# Designing an antibody Fv against cytochrome b5 domain-containing protein 1

The target is the cytochrome b5 heme-binding domain of human cytochrome b5 domain-containing protein 1.

Target sequence: RRYFTPAEVAQHNRPEDLWVSYLGRVYDLTSLAQEYKGNLLLKPIVEVAGQDISHWFDPKTRDIRKH

Starting Fv, with each chain numbered sequentially: VH: EVQLVESGGGLVQPGGSLRLSCAASGFTIKRSDMNWVRQAPGKGLEWVGEIGPKLSVDTTHYAESVKGRFTISRDDSKNSLYLQMNSLKTEDTAVYYCAREGVPLFLLLFGENDMDPWGQGTTVTVSS VL: DIVMTQTPLSLSVTPGQPASISCKSSQSLQLDEDVSGLNWVLQKPGQSPQRLIYEASNRASGVPDRFSGSGSGTDFTLKISRVEAEDVGVYYCMQSFDDLTFGQGTKLEIK

The two are predicted to dock like this:
Amino acid sequence: RRYFTPAEVAQHNRPEDLWVSYLGRVYDLTSLAQEYKGNLLLKPIVEVAGQDISHWFDPKTRDIRKH
Amino acid sequence: EVQLVESGGGLVQPGGSLRLSCAASGFTIKRSDMNWVRQAPGKGLEWVGEIGPKLSVDTTHYAESVKGRFTISRDDSKNSLYLQMNSLKTEDTAVYYCAREGVPLFLLLFGENDMDPWGQGTTVTVSS
Amino acid sequence: DIVMTQTPLSLSVTPGQPASISCKSSQSLQLDEDVSGLNWVLQKPGQSPQRLIYEASNRASGVPDRFSGSGSGTDFTLKISRVEAEDVGVYYCMQSFDDLTFGQGTKLEIK
């Protein structure tokens, strides 16, 4: 498995080149961002482009901490 | 509702090839971390390989015992996962399961569910 | 190459009594400070495997609360507070930190 530094992930911080990290894995959300272009659900994703989003969920309750 | 169904198992001679299929319903294969796991008769579970979601920057990984002989792929239009098995050996004899191992919880916002189904398995017999 | 070691490999339990299964990994399974990539899977006789516990301690949907998982780092435990007849089968720990790797399995029987 490849590992990316936070700095490497942070370079992908645009809607057309959008990475996030989650629980030690890196996801390219570019196609998801294009699929949901103009959708309110896209805004939270774009706001965290290039960042770690592991803190979004409480693993015990599976609730979104940011709702 | 959420379901995985394997098919394509059968009897094959050593050195032969076989292609397994795994049809998914109730969730989207391309957004899932999908795995093949096998179980030899009377033995425990053994991981064969994975194909990460299309969203993952990292892609396919294989167990050392099958690397170079097996290939995992998917067809998004058919919502199906495949295992191409070449150069089969008697030690490849097993029940083969497809399984979804988790979904990143942020995908729940986009209509994914958090179930981790396993299929019923398909039997591959490689007779010497 | 993460090695998962389960103990015991076989367990015979009187109904209503507790059971405990240990799983040790050759390296840390911590995905972050609070999350471990450790799962427990049950295969009942004649059935496909099913998820019981994910992230060391979270019960999967529909899993009775008599099942509990604990541990972090390299040492993990599955406990069944009161074993029932329907709990028979083989229990596997499975790491999902890097690829997937299974323990040898623990066969639970009722005596």
């Amino acid at each position: 498995r490849r590992y990316f530094t936070p700095a490497e992930v942070a370079q992908h911080n645009r809607p057309e080149d959008l990475w996030v990290s989650y629980l030690g894995r890196v996801y390219d959300l570019t196609s998801l961002a294009q699929e949901y272009k103009g959708n309110l659900l896209l805004k939270p994703i774009v706001e965290v482009a290039g960042q770690d989003i592991s803190h979004w969920f409480d693993p015990k309750t599976r609730d979104i901490r940011k709702h | 509702e959420v379901q995985l169904v394997e098919s394509g198992g059968g009897l094959v001679q050593p050195g032969g090839s076989l292609r397994l299929s795994c049809a998914a319903s109730g969730f989207t294969i391309k957004r899932s971390d999908m795995n093949w796991v096998r179980q030899a008769p009377g033995k425990g579970l053994e991981w064969v390989g994975e194909i990460g979601p299309k969203l993952s920057v990292d892609t396919t990984h294989y167990a050392e015992s099958v690397k170079g002989r097996f290939t995992i792929s998917r067809d998004d239009s058919k919502n199906s996962l495949y295992l191409q098995m070449n150069s089969l050996k008697t030690e490849d004899t097993a029940v083969y399961y497809c399984a979804r191992e988790g979904v990143p919880l942020f995908l729940l916002l986009f209509g994914e569910n958090d179930m981790d189904p396993w299929g019923q398995g398909t039997t591959v017999t490689v007779s010497s | 190459d993460i090695v998962m070691t389960q103990t015991p490999l076989s367990l015979s339990v009187t109904p209503g009594q507790p059971a405990s299964i240990s799983c040790k990994s050759s390296q840390s399974l911590q995905l972050d400070e609070d999350v471990s990539g450790l799962n427990w899977v049950l295969q009942k006789p004649g059935q496909s495997p099913q998820r019981l516990i994910y992230e060391a301690s979270n019960r999967a949907s529909g899993v009775p609360d008599r099942f509990s998982g604990s541990g972090s780092g390299t040492d993990f435990t599955l406990k069944i507070s009161r074993v029932e007849a329907e709990d028979v089968g083989v229990y596997y720990c499975m790491q999902s930190f890097d690829d997937l790797t299974f323990g040898q399995g623990t066969k639970l029987e009722i005596k």

All structures and binding outcomes here are computed predictions, not assay results.

## Heavy-chain S to F at position 56, L to Y at 105, F to L at 106

This triple mutation in CDR-H2 and CDR-H3 is predicted to bind worse than the starting sequence, which remains the parent. Neither can be placed reliably on the target, so contacts offer no explanation.

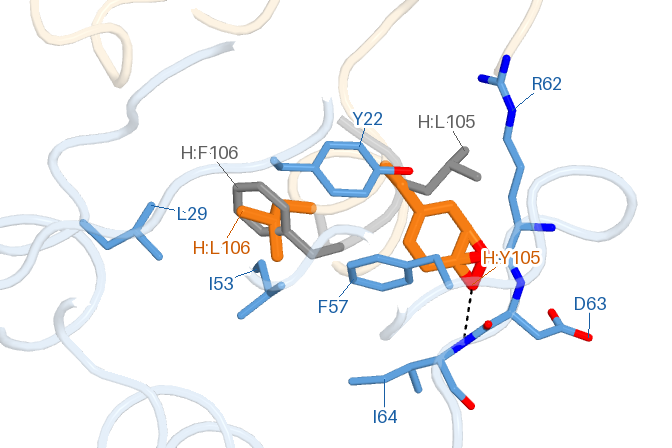
Heavy-chain L to Y at 105 and F to L at 106 (old gray, new orange), with target Y22, F57 and R62 (blue). The close-ups each come from a single predicted structure, whose polar contacts are dashed; the text counts only contacts that most of the models share.

## Light-chain N to D at position 58

Adding this negative charge to CDR-L2 leaves predicted affinity about the same. The binding geometry stays uncertain, and the mutation is dropped.

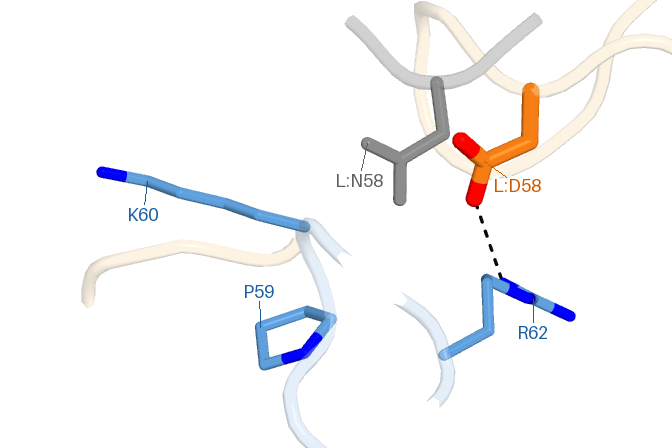
Light-chain N to D at 58, with target P59, K60 and R62.

## Heavy-chain L to V at position 105

The smaller valine is neither favored nor disfavored by the calculation. It rests against target Y22, F57 and R62, whereas leucine had no reliable placement, but the parent sequence stands.

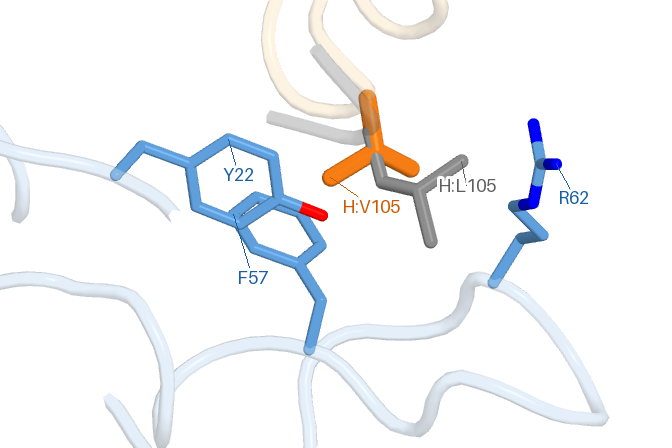
Heavy-chain L to V at 105, with target Y22, F57 and R62.

## Heavy-chain F to M at position 106

With methionine here, predicted affinity is far higher, and this design becomes the parent sequence. The complex is now well defined, with heavy-chain M106 against Y27 on a target strand. A flexible, unbranched side chain may fit where a rigid ring cannot.

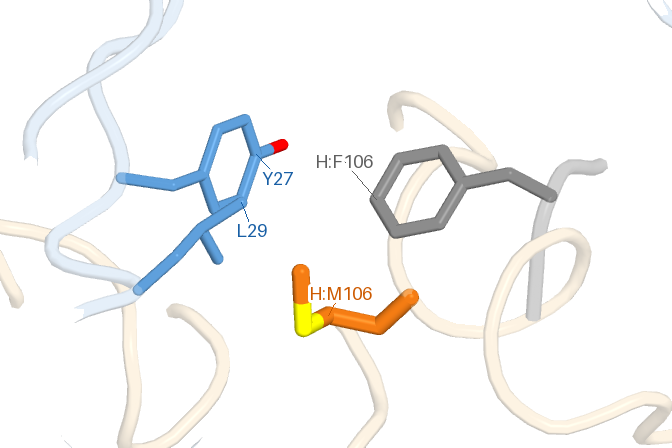
Heavy-chain F to M at 106, old binder overlaid on the new pose, with target Y27 and L29.

## Heavy-chain V to S at position 57, L to W at 105, F to V at 110

These mutations are predicted to destabilize the complex and are discarded. Heavy-chain V57 nestles among target F4, W19, V26, Y27 and D28 and shares a backbone hydrogen bond with V26; serine only grazes target R2. Heavy-chain W105 reaches further hydrophobic residues but leaves target Y27, while heavy-chain V110 keeps target L32.

The binder shifts, also breaking the backbone bond between heavy-chain L55 and target D28. Losing the grip on this strand may be the cost, though no single mutation can be blamed.

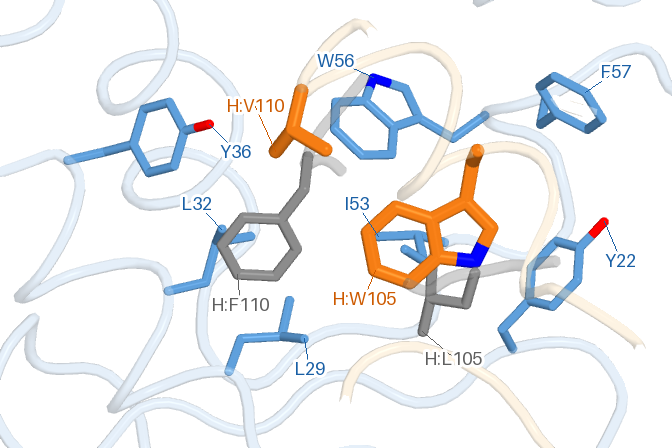
Heavy-chain L to W at 105 and F to V at 110, old binder overlaid, with target Y22, L32 and W56.

## Light-chain V to W at position 35

Tryptophan is predicted to bind about as well as valine and is not kept. It retains target P59 and adds L23, but heavy-chain D33 loses its salt bridge to target R25. Extra contact need not bring a gain.

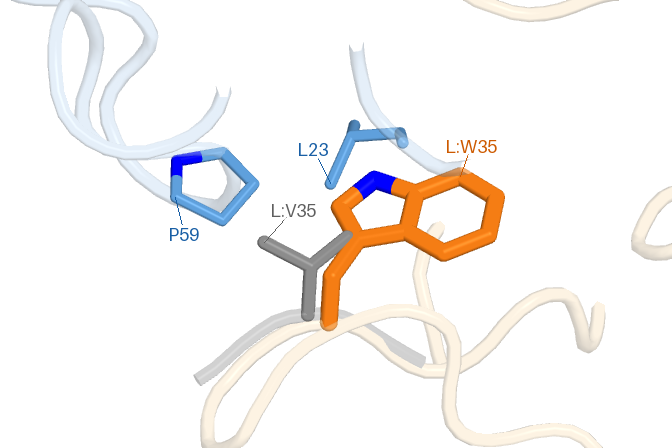
Light-chain V to W at 35, with target L23 and P59.

## Heavy-chain D to Q at position 114

Predicted affinity hardly moves with glutamine, so aspartate stays. A salt bridge to target R62 becomes a hydrogen bond, suggesting that the negative charge is dispensable.

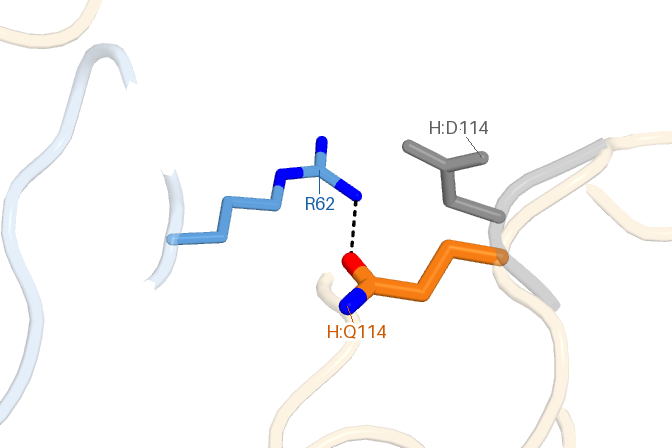
Heavy-chain D to Q at 114, with target R62.

## Heavy-chain L to M at position 105

Methionine is expected to leave affinity much as it is, and leucine remains. Both contact target Y22, Y27 and I53, though methionine gives up F57. As with valine earlier, the site seems to tolerate a modest nonpolar side chain.

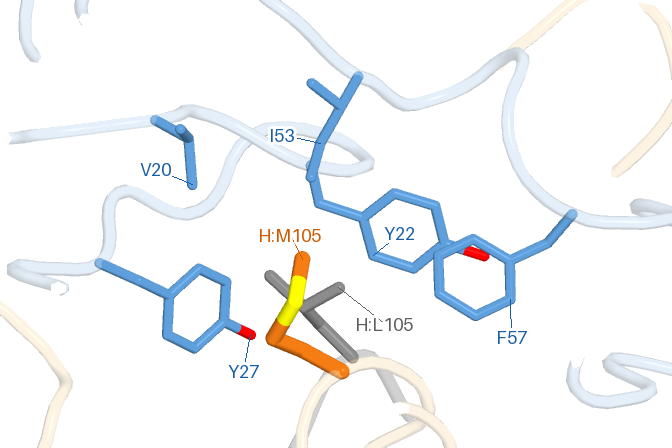
Heavy-chain L to M at 105, with target Y22, Y27, I53 and F57.

## Heavy-chain L to G at position 55

Glycine is disfavored by the calculation and set aside. The backbone hydrogen bond to target D28 survives, but heavy-chain V57 loses its bond to target V26 and its contact with Y27. Glycine's flexibility may loosen CDR-H2, outweighing new polar contacts elsewhere.

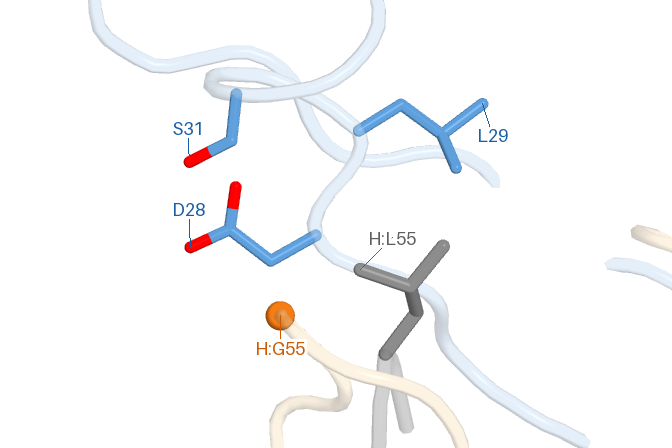
Heavy-chain L to G at 55, with target D28, L29 and S31.

## Heavy-chain D to L at position 114

Leucine is expected to enhance affinity slightly and enters the parent sequence. It lies against target R62 in place of the salt bridge, plausibly using arginine's hydrocarbon stem, which would suit it better than polar glutamine. Elsewhere, heavy-chain L109 gains target W56, while heavy-chain D33 loses its bridge to target R25.

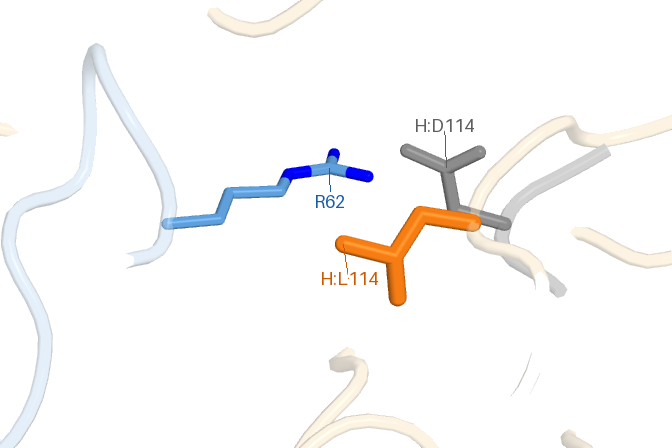
Heavy-chain D to L at 114, with target R62.

## Heavy-chain D to N at position 33; light-chain D to Y at 32, A to D at 60

This combination has about the same predicted affinity as the parent sequence and is not adopted. Light-chain Y32 keeps aspartate's contact with target L23 and adds S54 and H55. Heavy-chain N33 only brushes target R25, and light-chain position 60 has no lasting contact before or after. Gains and losses could be cancelling.

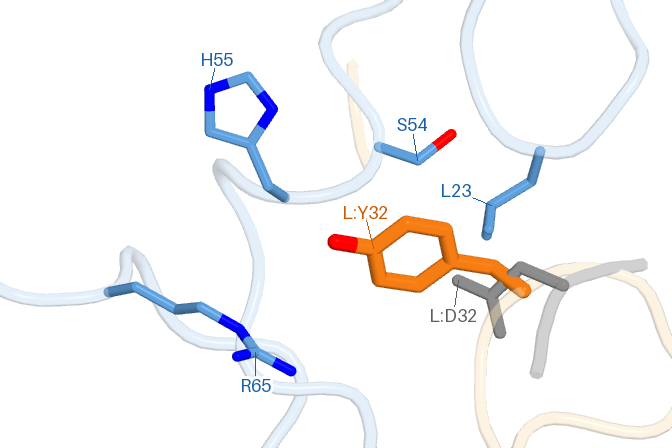
Light-chain D to Y at 32, with target L23, S54 and H55.

## Heavy-chain D to E at position 58, L to F at 108; light-chain D to Y at 32

This design is predicted to bind better, and all three mutations carry forward. Heavy-chain E58 preserves a hydrogen bond to the target R2 backbone, and its longer side chain lies along target R2 and F4. Heavy-chain F108 keeps target F57 and trades R62 for W56 and I64, surroundings that should suit an aromatic ring.

Light-chain Y32 again spans target L23, S54 and H55. It brought no net gain with its previous partners, and the credit here cannot be divided.

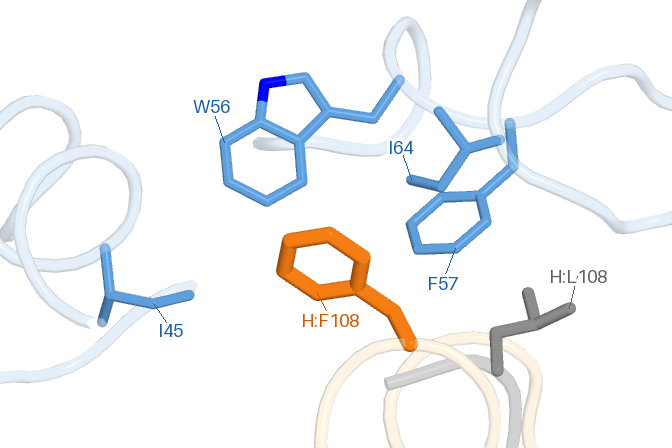
Heavy-chain L to F at 108, old binder overlaid, with target W56, F57 and I64.

## Heavy-chain L to K at position 107

Lysine is predicted to stabilize the complex and joins the parent sequence. Leucine scarcely reaches target D63, whereas lysine forms a salt bridge with it. Matching that charge probably explains the gain, which comes even though light-chain D98 and D99 lose salt bridges to target R1.

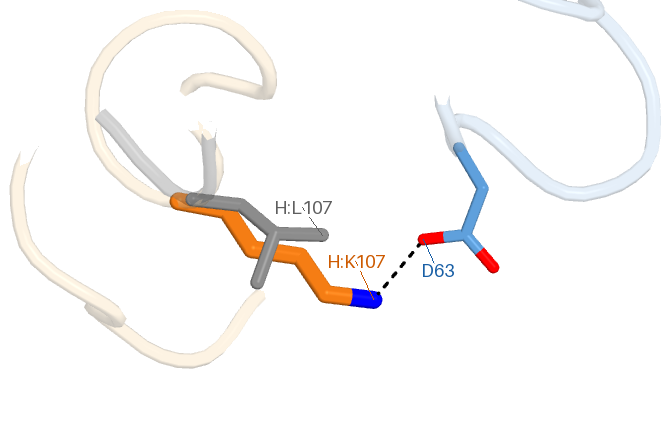
Heavy-chain L to K at 107, with target D63.

## Heavy-chain P to A at position 104

Alanine makes little difference to predicted affinity, and proline is retained. Both sit against target Y22, F57 and R62, so the proline ring appears inessential.

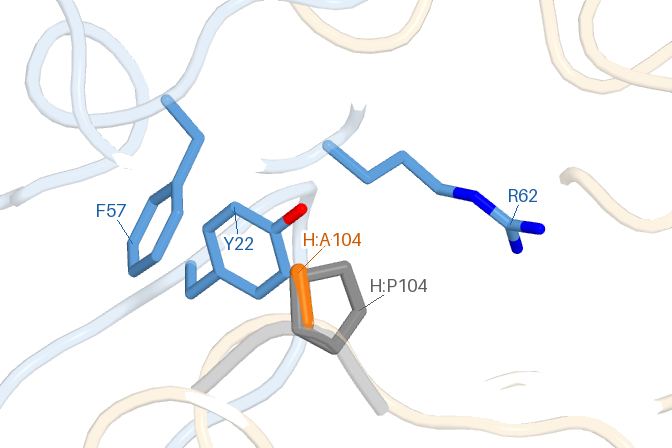
Heavy-chain P to A at 104, with target Y22, F57 and R62.

## Light-chain D to V at position 98

The calculation shows no clear preference for valine, so the parent sequence is unchanged. Aspartate's hydrogen bond to target Y3 gives way to glancing contacts with R1, R2 and Y3. A new salt bridge from light-chain D99 to target R2 may compensate.

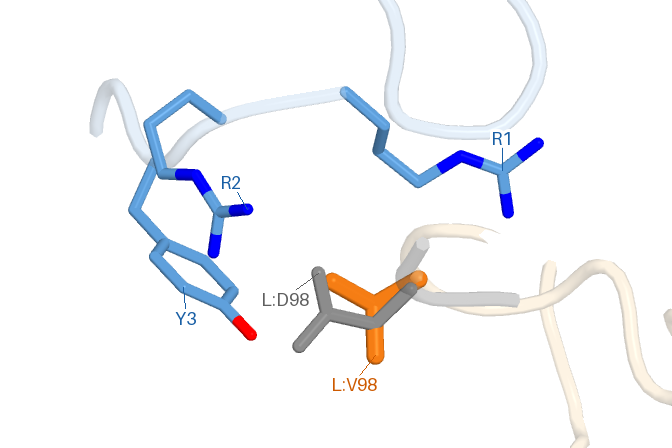
Light-chain D to V at 98, with target R1, R2 and Y3.

## The final design and what the target wants

The best design carries heavy-chain E58, M106, K107, F108 and L114 with light-chain Y32, and is predicted to bind far better than the start.

Final sequence: VH: EVQLVESGGGLVQPGGSLRLSCAASGFTIKRSDMNWVRQAPGKGLEWVGEIGPKLSVETTHYAESVKGRFTISRDDSKNSLYLQMNSLKTEDTAVYYCAREGVPLMKFLFGENLMDPWGQGTTVTVSS VL: DIVMTQTPLSLSVTPGQPASISCKSSQSLQLYEDVSGLNWVLQKPGQSPQRLIYEASNRASGVPDRFSGSGSGTDFTLKISRVEAEDVGVYYCMQSFDDLTFGQGTKLEIK

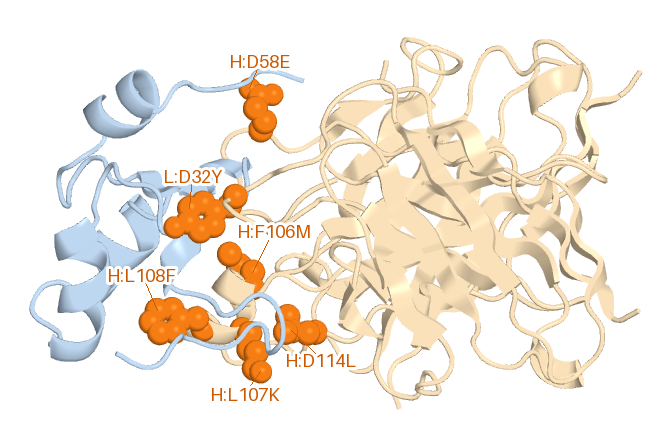
The final complex, with the target pale blue, the binder pale orange and mutated side chains as orange spheres.

The predictions favor a largely hydrophobic CDR-H3 covering target Y22, Y27, L32, I53, W56 and F57. The clearest preference is methionine at heavy-chain 106, against target Y27. On the same loop, they favor a modest nonpolar residue at 105, lysine at 107 facing target D63 and, slightly, leucine at 114 against target R62. Heavy-chain E58 and F108 and light-chain Y32 are supported only as a group.

In CDR-H2, the predictions favor keeping heavy-chain L55 and V57, whose backbones bond to target D28 and V26. They argue against glycine at heavy-chain 55 and phenylalanine at 106. Serine at heavy-chain 57 and large aromatics at 105 also deserve caution, although each appears only alongside other mutations in disfavored designs.